The target was a group-specific protein from Bacillales, possibly a single domain of it.

Target sequence: MSNTLQGNIITGVFDAEASAFEIQKVKSFSTQSVLNKHQCETLYNYLLLHEEDEGGQIITLYDQMPLMLTRQEICSLKKDLENIKKLYQ

Starting nanobody (VHH), numbered sequentially along the chain: ELQLVESGGGLVQAGGSLTVSCAASGRPLSDFNMGWSRQAPGKERELVAVIFRSGSTIYADTVKGRFTISRDNAKNTLYLQMNSLKPEDTAMYYCAALFTLETKDTYWGQGTQVTVSG

The predicted pose of the binder on its target:
Amino acid sequence: MSNTLQGNIITGVFDAEASAFEIQKVKSFSTQSVLNKHQCETLYNYLLLHEEDEGGQIITLYDQMPLMLTRQEICSLKKDLENIKKLYQ
Amino acid sequence: ELQLVESGGGLVQAGGSLTVSCAASGRPLSDFNMGWSRQAPGKERELVAVIFRSGSTIYADTVKGRFTISRDNAKNTLYLQMNSLKPEDTAMYYCAALFTLETKDTYWGQGTQVTVSG
Repeated sequence: MSNTLQGNIITGVFDAEASAFEIQKVKSFSTQSVLNKHQCETLYNYLLLHEEDEGGQIITLYDQMPLMLTRQEICSLKKDLENIKKLYQ
Repeated sequence: ELQLVESGGGLVQAGGSLTVSCAASGRPLSDFNMGWSRQAPGKERELVAVIFRSGSTIYADTVKGRFTISRDNAKNTLYLQMNSLKPEDTAMYYCAALFTLETKDTYWGQGTQVTVSG
């Protein structure tokens, strides 16, 4: 299993023993938030529901920084999460 | 579930002030991170301001010092006070209850038009 993902939108390290992805960066924001399997699936499903929204989406992670995502960035983050989803077993 | 209705938009001269409101029903606003976004014709939606459940606030750089987001939990209403308005602030303004990994839901209003002339 790859420990590190360098996605287009999200960068981080997967901890196989904890079954958790440690986020290091989302767009230009640095963070140390953890994304477990359920949270990853929750975020992925949300982006899938909104991938055709021409105005993009605004999300907030962990009651923290808001992220403005364009439609293209939604698509890119969704692809990054597809790769992260594969790491959870 | 949560319903959001914006009001208070209108025509205002550059340099003027306007407050837009977002009335919520069905659930308390205090359950959500709440925000204002805007969209001008032919442009992508832009974040304007967020008020977190904690009461902390964040503003887009383009509106810092001019706009103030607030909420009144007793009236279940979100506000955006807009001062020193510029023509580039012209847009449809949308109220939203924003996605979090915990709430998982998002809700949007239908918007209120703000037009700044001059």

All structures and binding effects below were computed rather than measured, and they may be mistaken.

## Mutant 1

For the nanobody carrying R53→N in CDR2 and F99→I in CDR3, predicted affinity fell sharply relative to the template (the best design so far, here the starting one). R53 had formed a salt bridge with target D63. F99 had rested against target T42, L43, Y46 and I59, with its backbone hydrogen-bonded to target T60. The mutant could not be placed reliably on the target, and the loss could not be assigned to either edit.

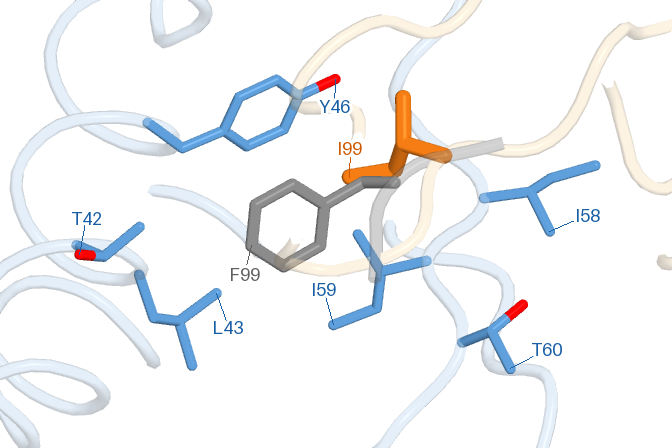
The F99→I edit near target T42, L43, Y46, I59 and T60, with the old side chain in gray, the new one in orange and target residues in blue. These views use one predicted model apiece and draw its polar contacts as dashes; only those that persist from model to model count as bonds in the text.

## Mutant 2

The CDR3 edit D105→E was expected to leave binding about unchanged. D105 had no stable contact with the target, and the longer glutamate only grazed target Y46. Elsewhere, framework R45 lost contact with target G55. Exchanging one acid for another at the rim of the interface apparently mattered little, and the template was kept.

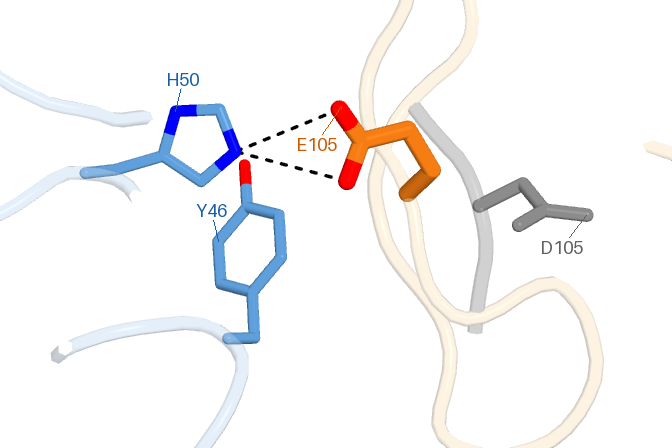
The D105→E edit with target Y46 and H50.

## Mutant 3

Between the template and the mutant with R53→N and I58→D, the better predicted binder was the template, by a wide margin. The first edit removed the charge that paired with target D63. The second put a carboxylate where binder I58 had lain against the nonpolar ring of target P66. Either could have been costly, but no dependable complex emerged to distinguish them.

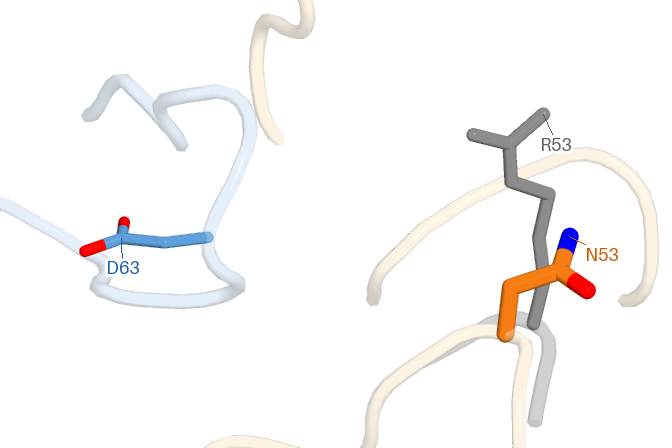
The R53→N edit with target D63.

## Mutant 4

With R53→H and F99→E, modelled affinity dropped far below that of the template, and the binding mode was uncertain. Histidine, shorter than arginine and mostly neutral, was probably a poor partner for target D63. Glutamate brought a charge to the position that had faced the hydrophobic side chains of target L43, Y46 and I59. The two effects were not separated.

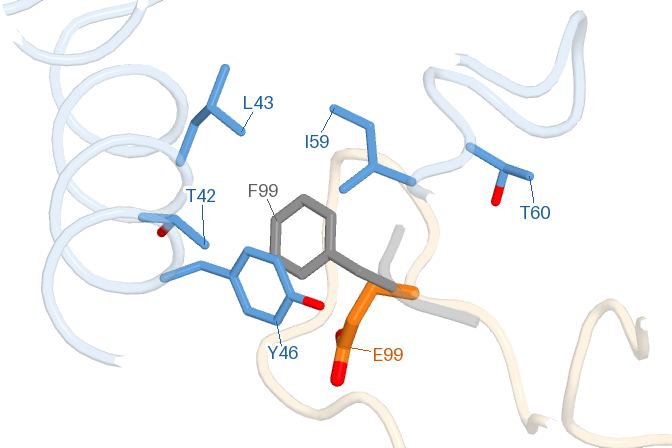
The F99→E edit, with the mutant laid onto the template's pose, near target T42, L43, Y46, I59 and T60.

## Mutant 5

The CDR3 edit T100→K was predicted to weaken binding greatly. T100 had made only glancing contact with target T60, so the loss of that contact hardly explained the result. No credible pose was obtained for the mutant. One inference was that a long, charged side chain fitted poorly beside the backbone hydrogen bonds of binder F99.

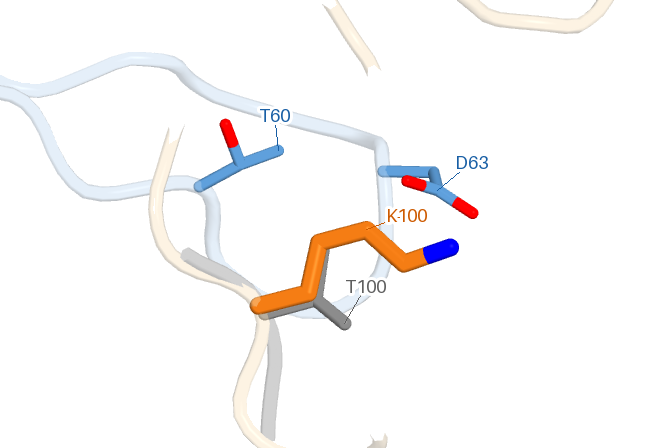
The T100→K edit with target T60 and D63.

## Mutant 6

Of the template and the T100→H mutant, the template was computed to bind better. Where threonine had merely brushed target T60, histidine lay against target Y62 and hydrogen-bonded to its backbone, while binder F99 lost contact with target T42. The added contacts brought no net benefit, perhaps because the loop accommodated the bulkier ring at some cost.

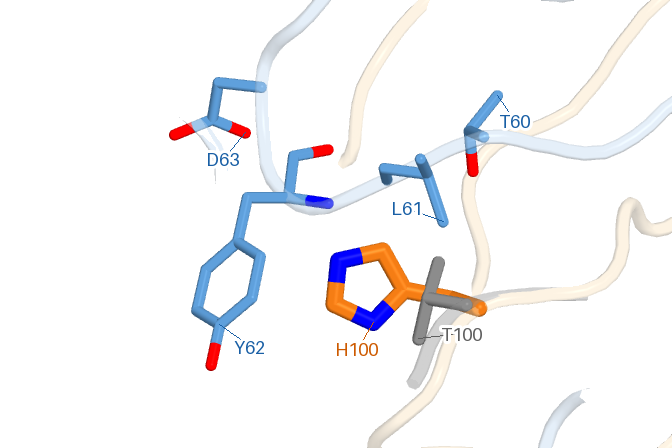
The T100→H edit with target T60, L61, Y62 and D63.

## Mutant 7

For the T100→S mutant, predicted affinity rose, and this design became the template. Serine touched target T60 as lightly as threonine had. Binder V50 eased away from target P66, and binder F99 from target T42, so the contacts did not explain the gain. Together with the lysine and histidine results, it suggested that position 100 suited a small side chain.

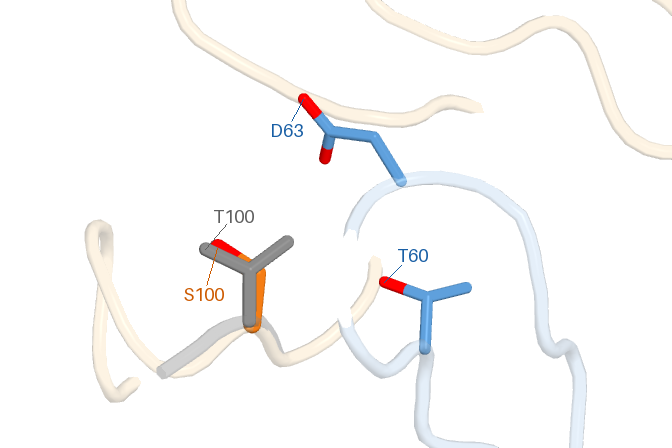
The T100→S edit with target T60 and D63.

## Mutant 8

Together, the CDR3 edits F99→M and T106→M were expected to weaken binding severely. In the template both residues met target Y46: F99 as part of a cluster with target L43 and I59, and T106 through packing and a hydrogen bond. Methionine offered neither an aromatic ring nor a hydroxyl, and either loss might have loosened the hold on this helix. The mutant's position on the target remained unresolved.

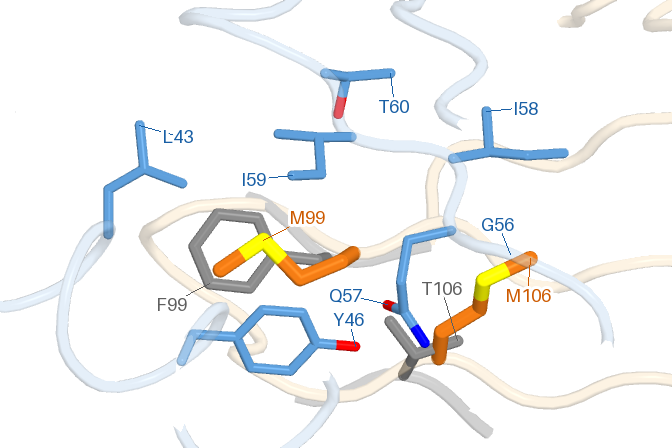
The F99→M and T106→M edits with target L43, Y46 and G56 through T60.

## Mutant 9

When the mutant with F99→W and S100→Q was compared with the template, the template was by far the stronger predicted binder. Both edits enlarged side chains where the CDR3 backbone bonded to the target strand at T60. Crowding was a plausible cause, in line with the earlier edits at position 100, although there was no trustworthy complex in which to check it.

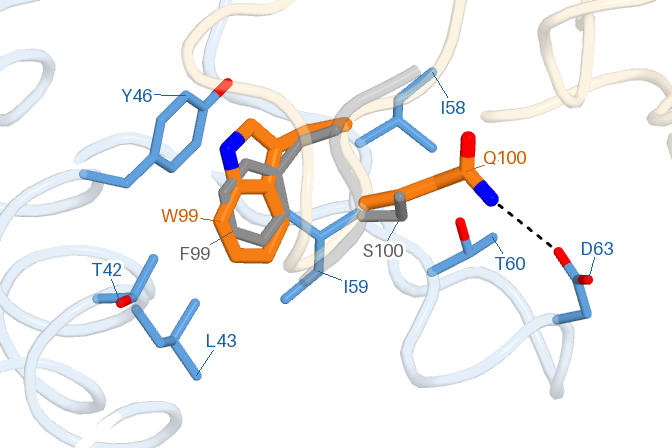
The F99→W and S100→Q edits with target L43, Y46, I59, T60 and D63.

## Mutant 10

With K104→G and T106→S in CDR3, computed affinity rose above that of the template, and both edits were carried forward. K104 had leaned on target T42, whereas glycine only skimmed target T42 and Y46. S106 preserved the hydrogen bond and packing with target Y46.

New contacts joined binder L47 to target M68, binder F99 to target T42 and binder L101 to target L35. Binder E102 also no longer sat near the like charge of target D63. The smaller residues may have let the loop settle more favorably, but neither edit was tested alone.

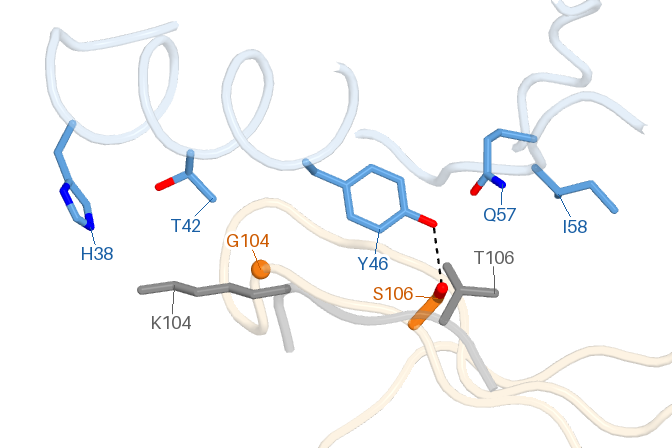
The K104→G and T106→S edits with target H38, T42, Y46, Q57 and I58.

## Mutant 11

The prediction for S100→R with L101→T was much weaker binding, with no well-defined pose. L101 had nestled among target L35, Q39 and Y62, a site that the shorter, more polar threonine probably could not fill. Arginine replaced a serine that had just reached target T60, at a position where large residues had already fared poorly. Both edits may have contributed.

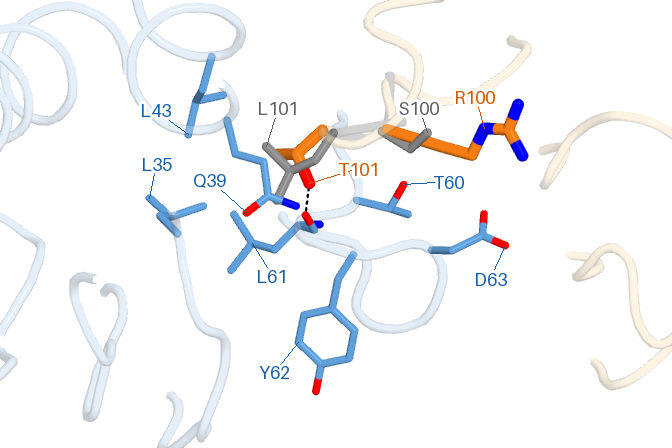
The S100→R and L101→T edits with target L35, Q39, T60, Y62 and D63.

## Mutant 12

Between the template and the mutant with F52→R and L101→A, predicted binding strongly favored the template. F52 in CDR2 had covered target T60, D63, Q64 and P66, while L101 had engaged target L35, Q39 and Y62. The mutant had no convincing placement. Giving up hydrophobic packing in two loops at once was a likely reason, and any attraction between arginine and target D63 seemed insufficient to compensate.

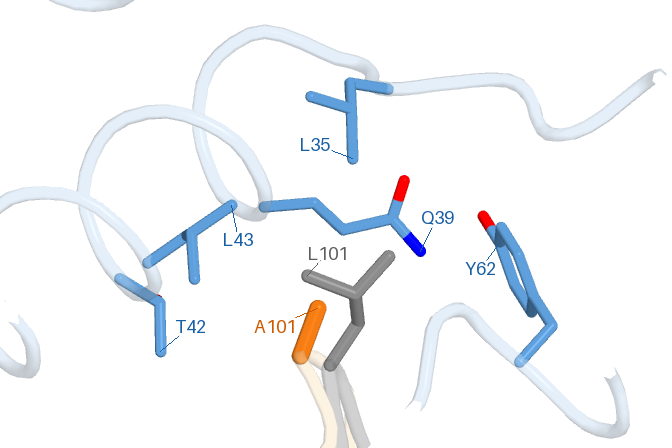
The L101→A edit with target L35, Q39, T42, L43 and Y62.

## Mutant 13

For the F52→H mutant, modelled affinity fell relative to the template. Histidine stayed against target D63 but gave up phenylalanine's contacts with target T60, Q64 and P66. Binder R53 lost its salt bridge to target D63, although binder S54 gained a hydrogen bond there and binder I58 reached target M65. The smaller, more polar ring appeared to cover this target loop less well.

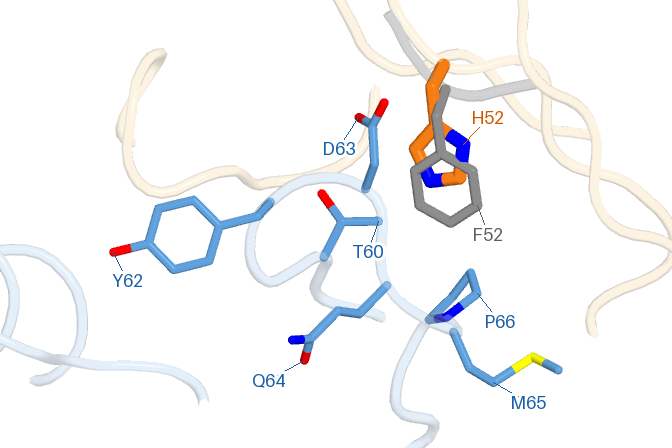
The F52→H edit with target T60 and Y62 through P66.

## Mutant 14

The CDR2 edit T57→L was expected to make little difference to binding, and it was not carried forward. Neither threonine nor leucine made a lasting contact with the target. The position seemed to lie outside the interface, where added hydrophobic surface had no target partner.

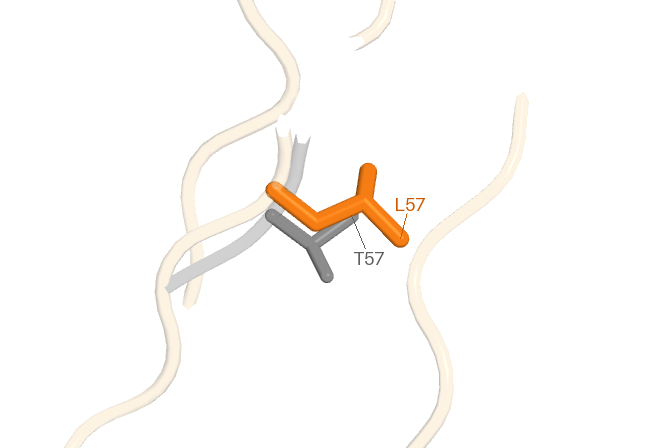
The T57→L edit, with no target residue close enough to be drawn.

## Mutant 15

Of the template and the mutant with N33→R and R53→P, the template was predicted to bind far better. In CDR1, R33 kept asparagine's packing against target T60 and its hydrogen bond to the backbone of target Y62, but lost the hydrogen bond to T60. P53 surrendered the salt bridge to target D63 and may also have distorted CDR2.

Binder V50 and L98 gained contact with target P66, and binder I58 with target M65. However, binder R45 lost its hydrogen bond to the backbone of target G56, and binder L47 and F52 parted from target M68 and T60, respectively. This broad rearrangement could not be traced to one edit.

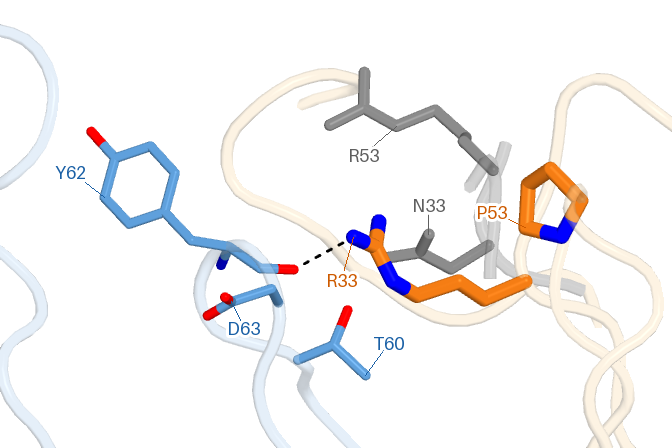
The N33→R and R53→P edits with target T60, Y62 and D63.

## Mutant 16

With F52→L, computed affinity declined relative to the template. Phenylalanine had spanned target T60, D63, Q64 and P66, but leucine retained only Q64. Binder N33 also stopped packing against target T60, while binder R45 picked up target G55. Taken with the histidine result, this implied that position 52 needed a broad nonpolar ring, since neither hydrophobicity nor aromaticity alone sufficed.

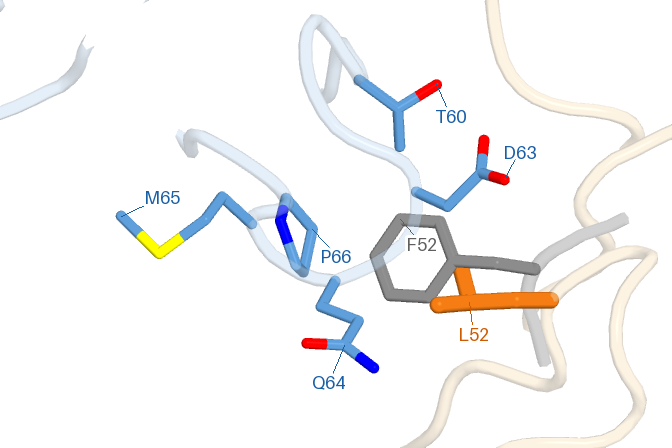
The F52→L edit with target T60, D63, Q64, M65 and P66.

## Mutant 17

Repeated on the current template, D105→E was predicted to leave binding about level. Aspartate had lightly touched target Y46 and H50, and glutamate brushed only Y46. As in mutant 2, the length of this peripheral acid seemed unimportant, and D105 was retained.

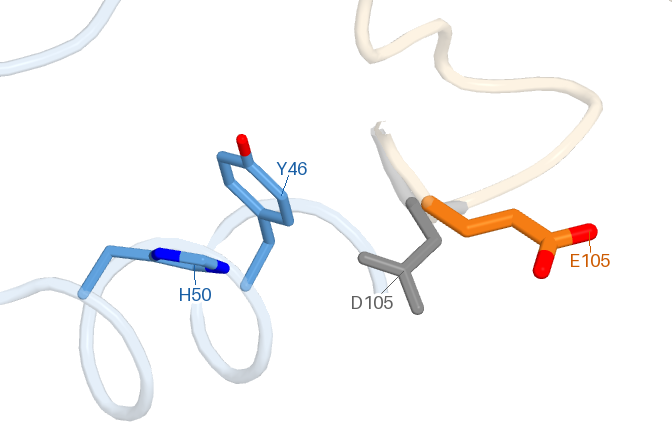
The D105→E edit beside target Y46 and H50.

## Mutant 18

Between the template and the mutant with V50→L and I58→F in CDR2, the better predicted binder was the mutant, which became the template. V50 had scarcely reached target P66, whereas the longer leucine packed against it. F58 kept isoleucine's contact with target P66 and extended to target M65.

The gain came even though binder R53 lost its salt bridge to target D63 and binder W108 lost contact with target I58. Fuller hydrophobic coverage of target M65 and P66 was the likely explanation, with the credit belonging to the pair of edits.

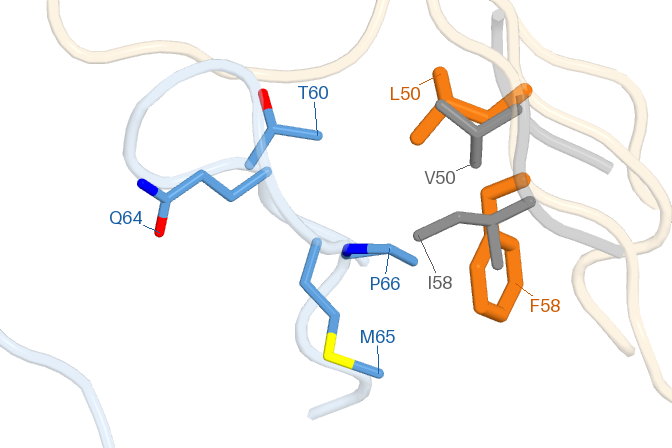
The V50→L and I58→F edits with target T60, Q64, M65 and P66.

## Mutant 19

For the mutant with F99→W and D105→S, predicted affinity fell steeply. Like phenylalanine, W99 met target T42, L43, Y46 and I59 and kept the backbone hydrogen bonds to target T60. S105 lost only faint contacts with target Y46 and H50, so the contacts did not account for the drop. Strain from the larger ring, which was also present in mutant 9, was one possibility, and removal of the charge at position 105 was another.

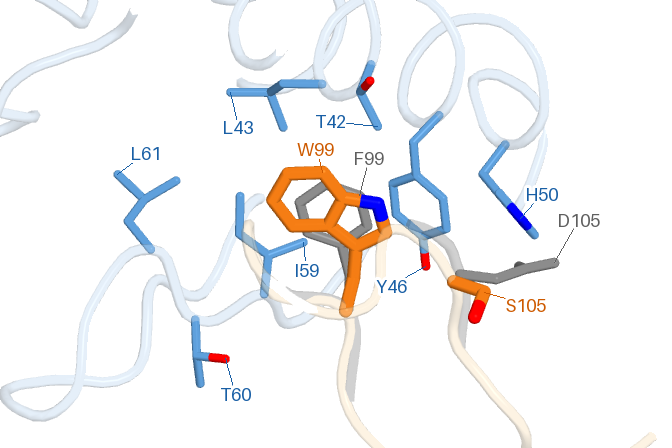
The F99→W and D105→S edits with target T42, L43, Y46, H50, I59 and T60.

## Best design and preferences of the target

The best design overall was mutant 18, which carried V50→L, I58→F, T100→S, K104→G and T106→S. It was predicted to bind far better than the starting nanobody, and its interface was modelled with confidence.

Final sequence: ELQLVESGGGLVQAGGSLTVSCAASGRPLSDFNMGWSRQAPGKERELVALIFRSGSTFYADTVKGRFTISRDNAKNTLYLQMNSLKPEDTAMYYCAALFSLETGDSYWGQGTQVTVSG

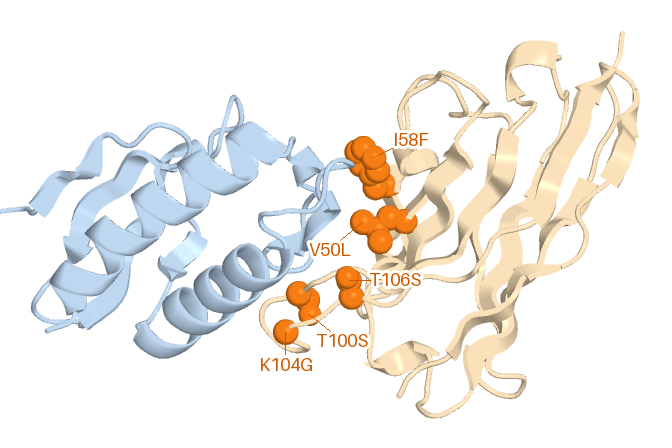
The whole final complex, with the target in pale blue, the binder in pale orange and the side chains that differ from the start as orange spheres.

In CDR3, the predictions favored hydrophobic anchors with small residues nearby. Binder F99 sat between the target helix bearing T42, L43 and Y46 and the strand bearing I59, with its backbone bonded to target T60. Binder L101 engaged target L35, Q39, L61 and Y62. Every mutant that replaced either anchor fared much worse, although each also carried a second edit. Serine was the best residue tried at position 100, and G104 with S106 was favored as a pair, preserving a hydroxyl for target Y46.

Along the target segment from I58 to M68, the predictions favored broad nonpolar coverage: phenylalanine at binder position 52, and L50 with F58 over target M65 and P66. Binder L47 and L98 added packing and R45 bonded to the backbone of target G56, but these three were never varied. Binder N33 supplied a short polar side chain that hydrogen-bonded to target T60. R53 was replaced only in double mutants, and the best design lacked its salt bridge, so that interaction did not appear essential.

The edits T57→L and D105→E at the periphery offered no predicted gain. The predictions argued against bulky residues at position 100 and smaller or more polar ones at position 52, and, less directly, against replacing F99 or L101.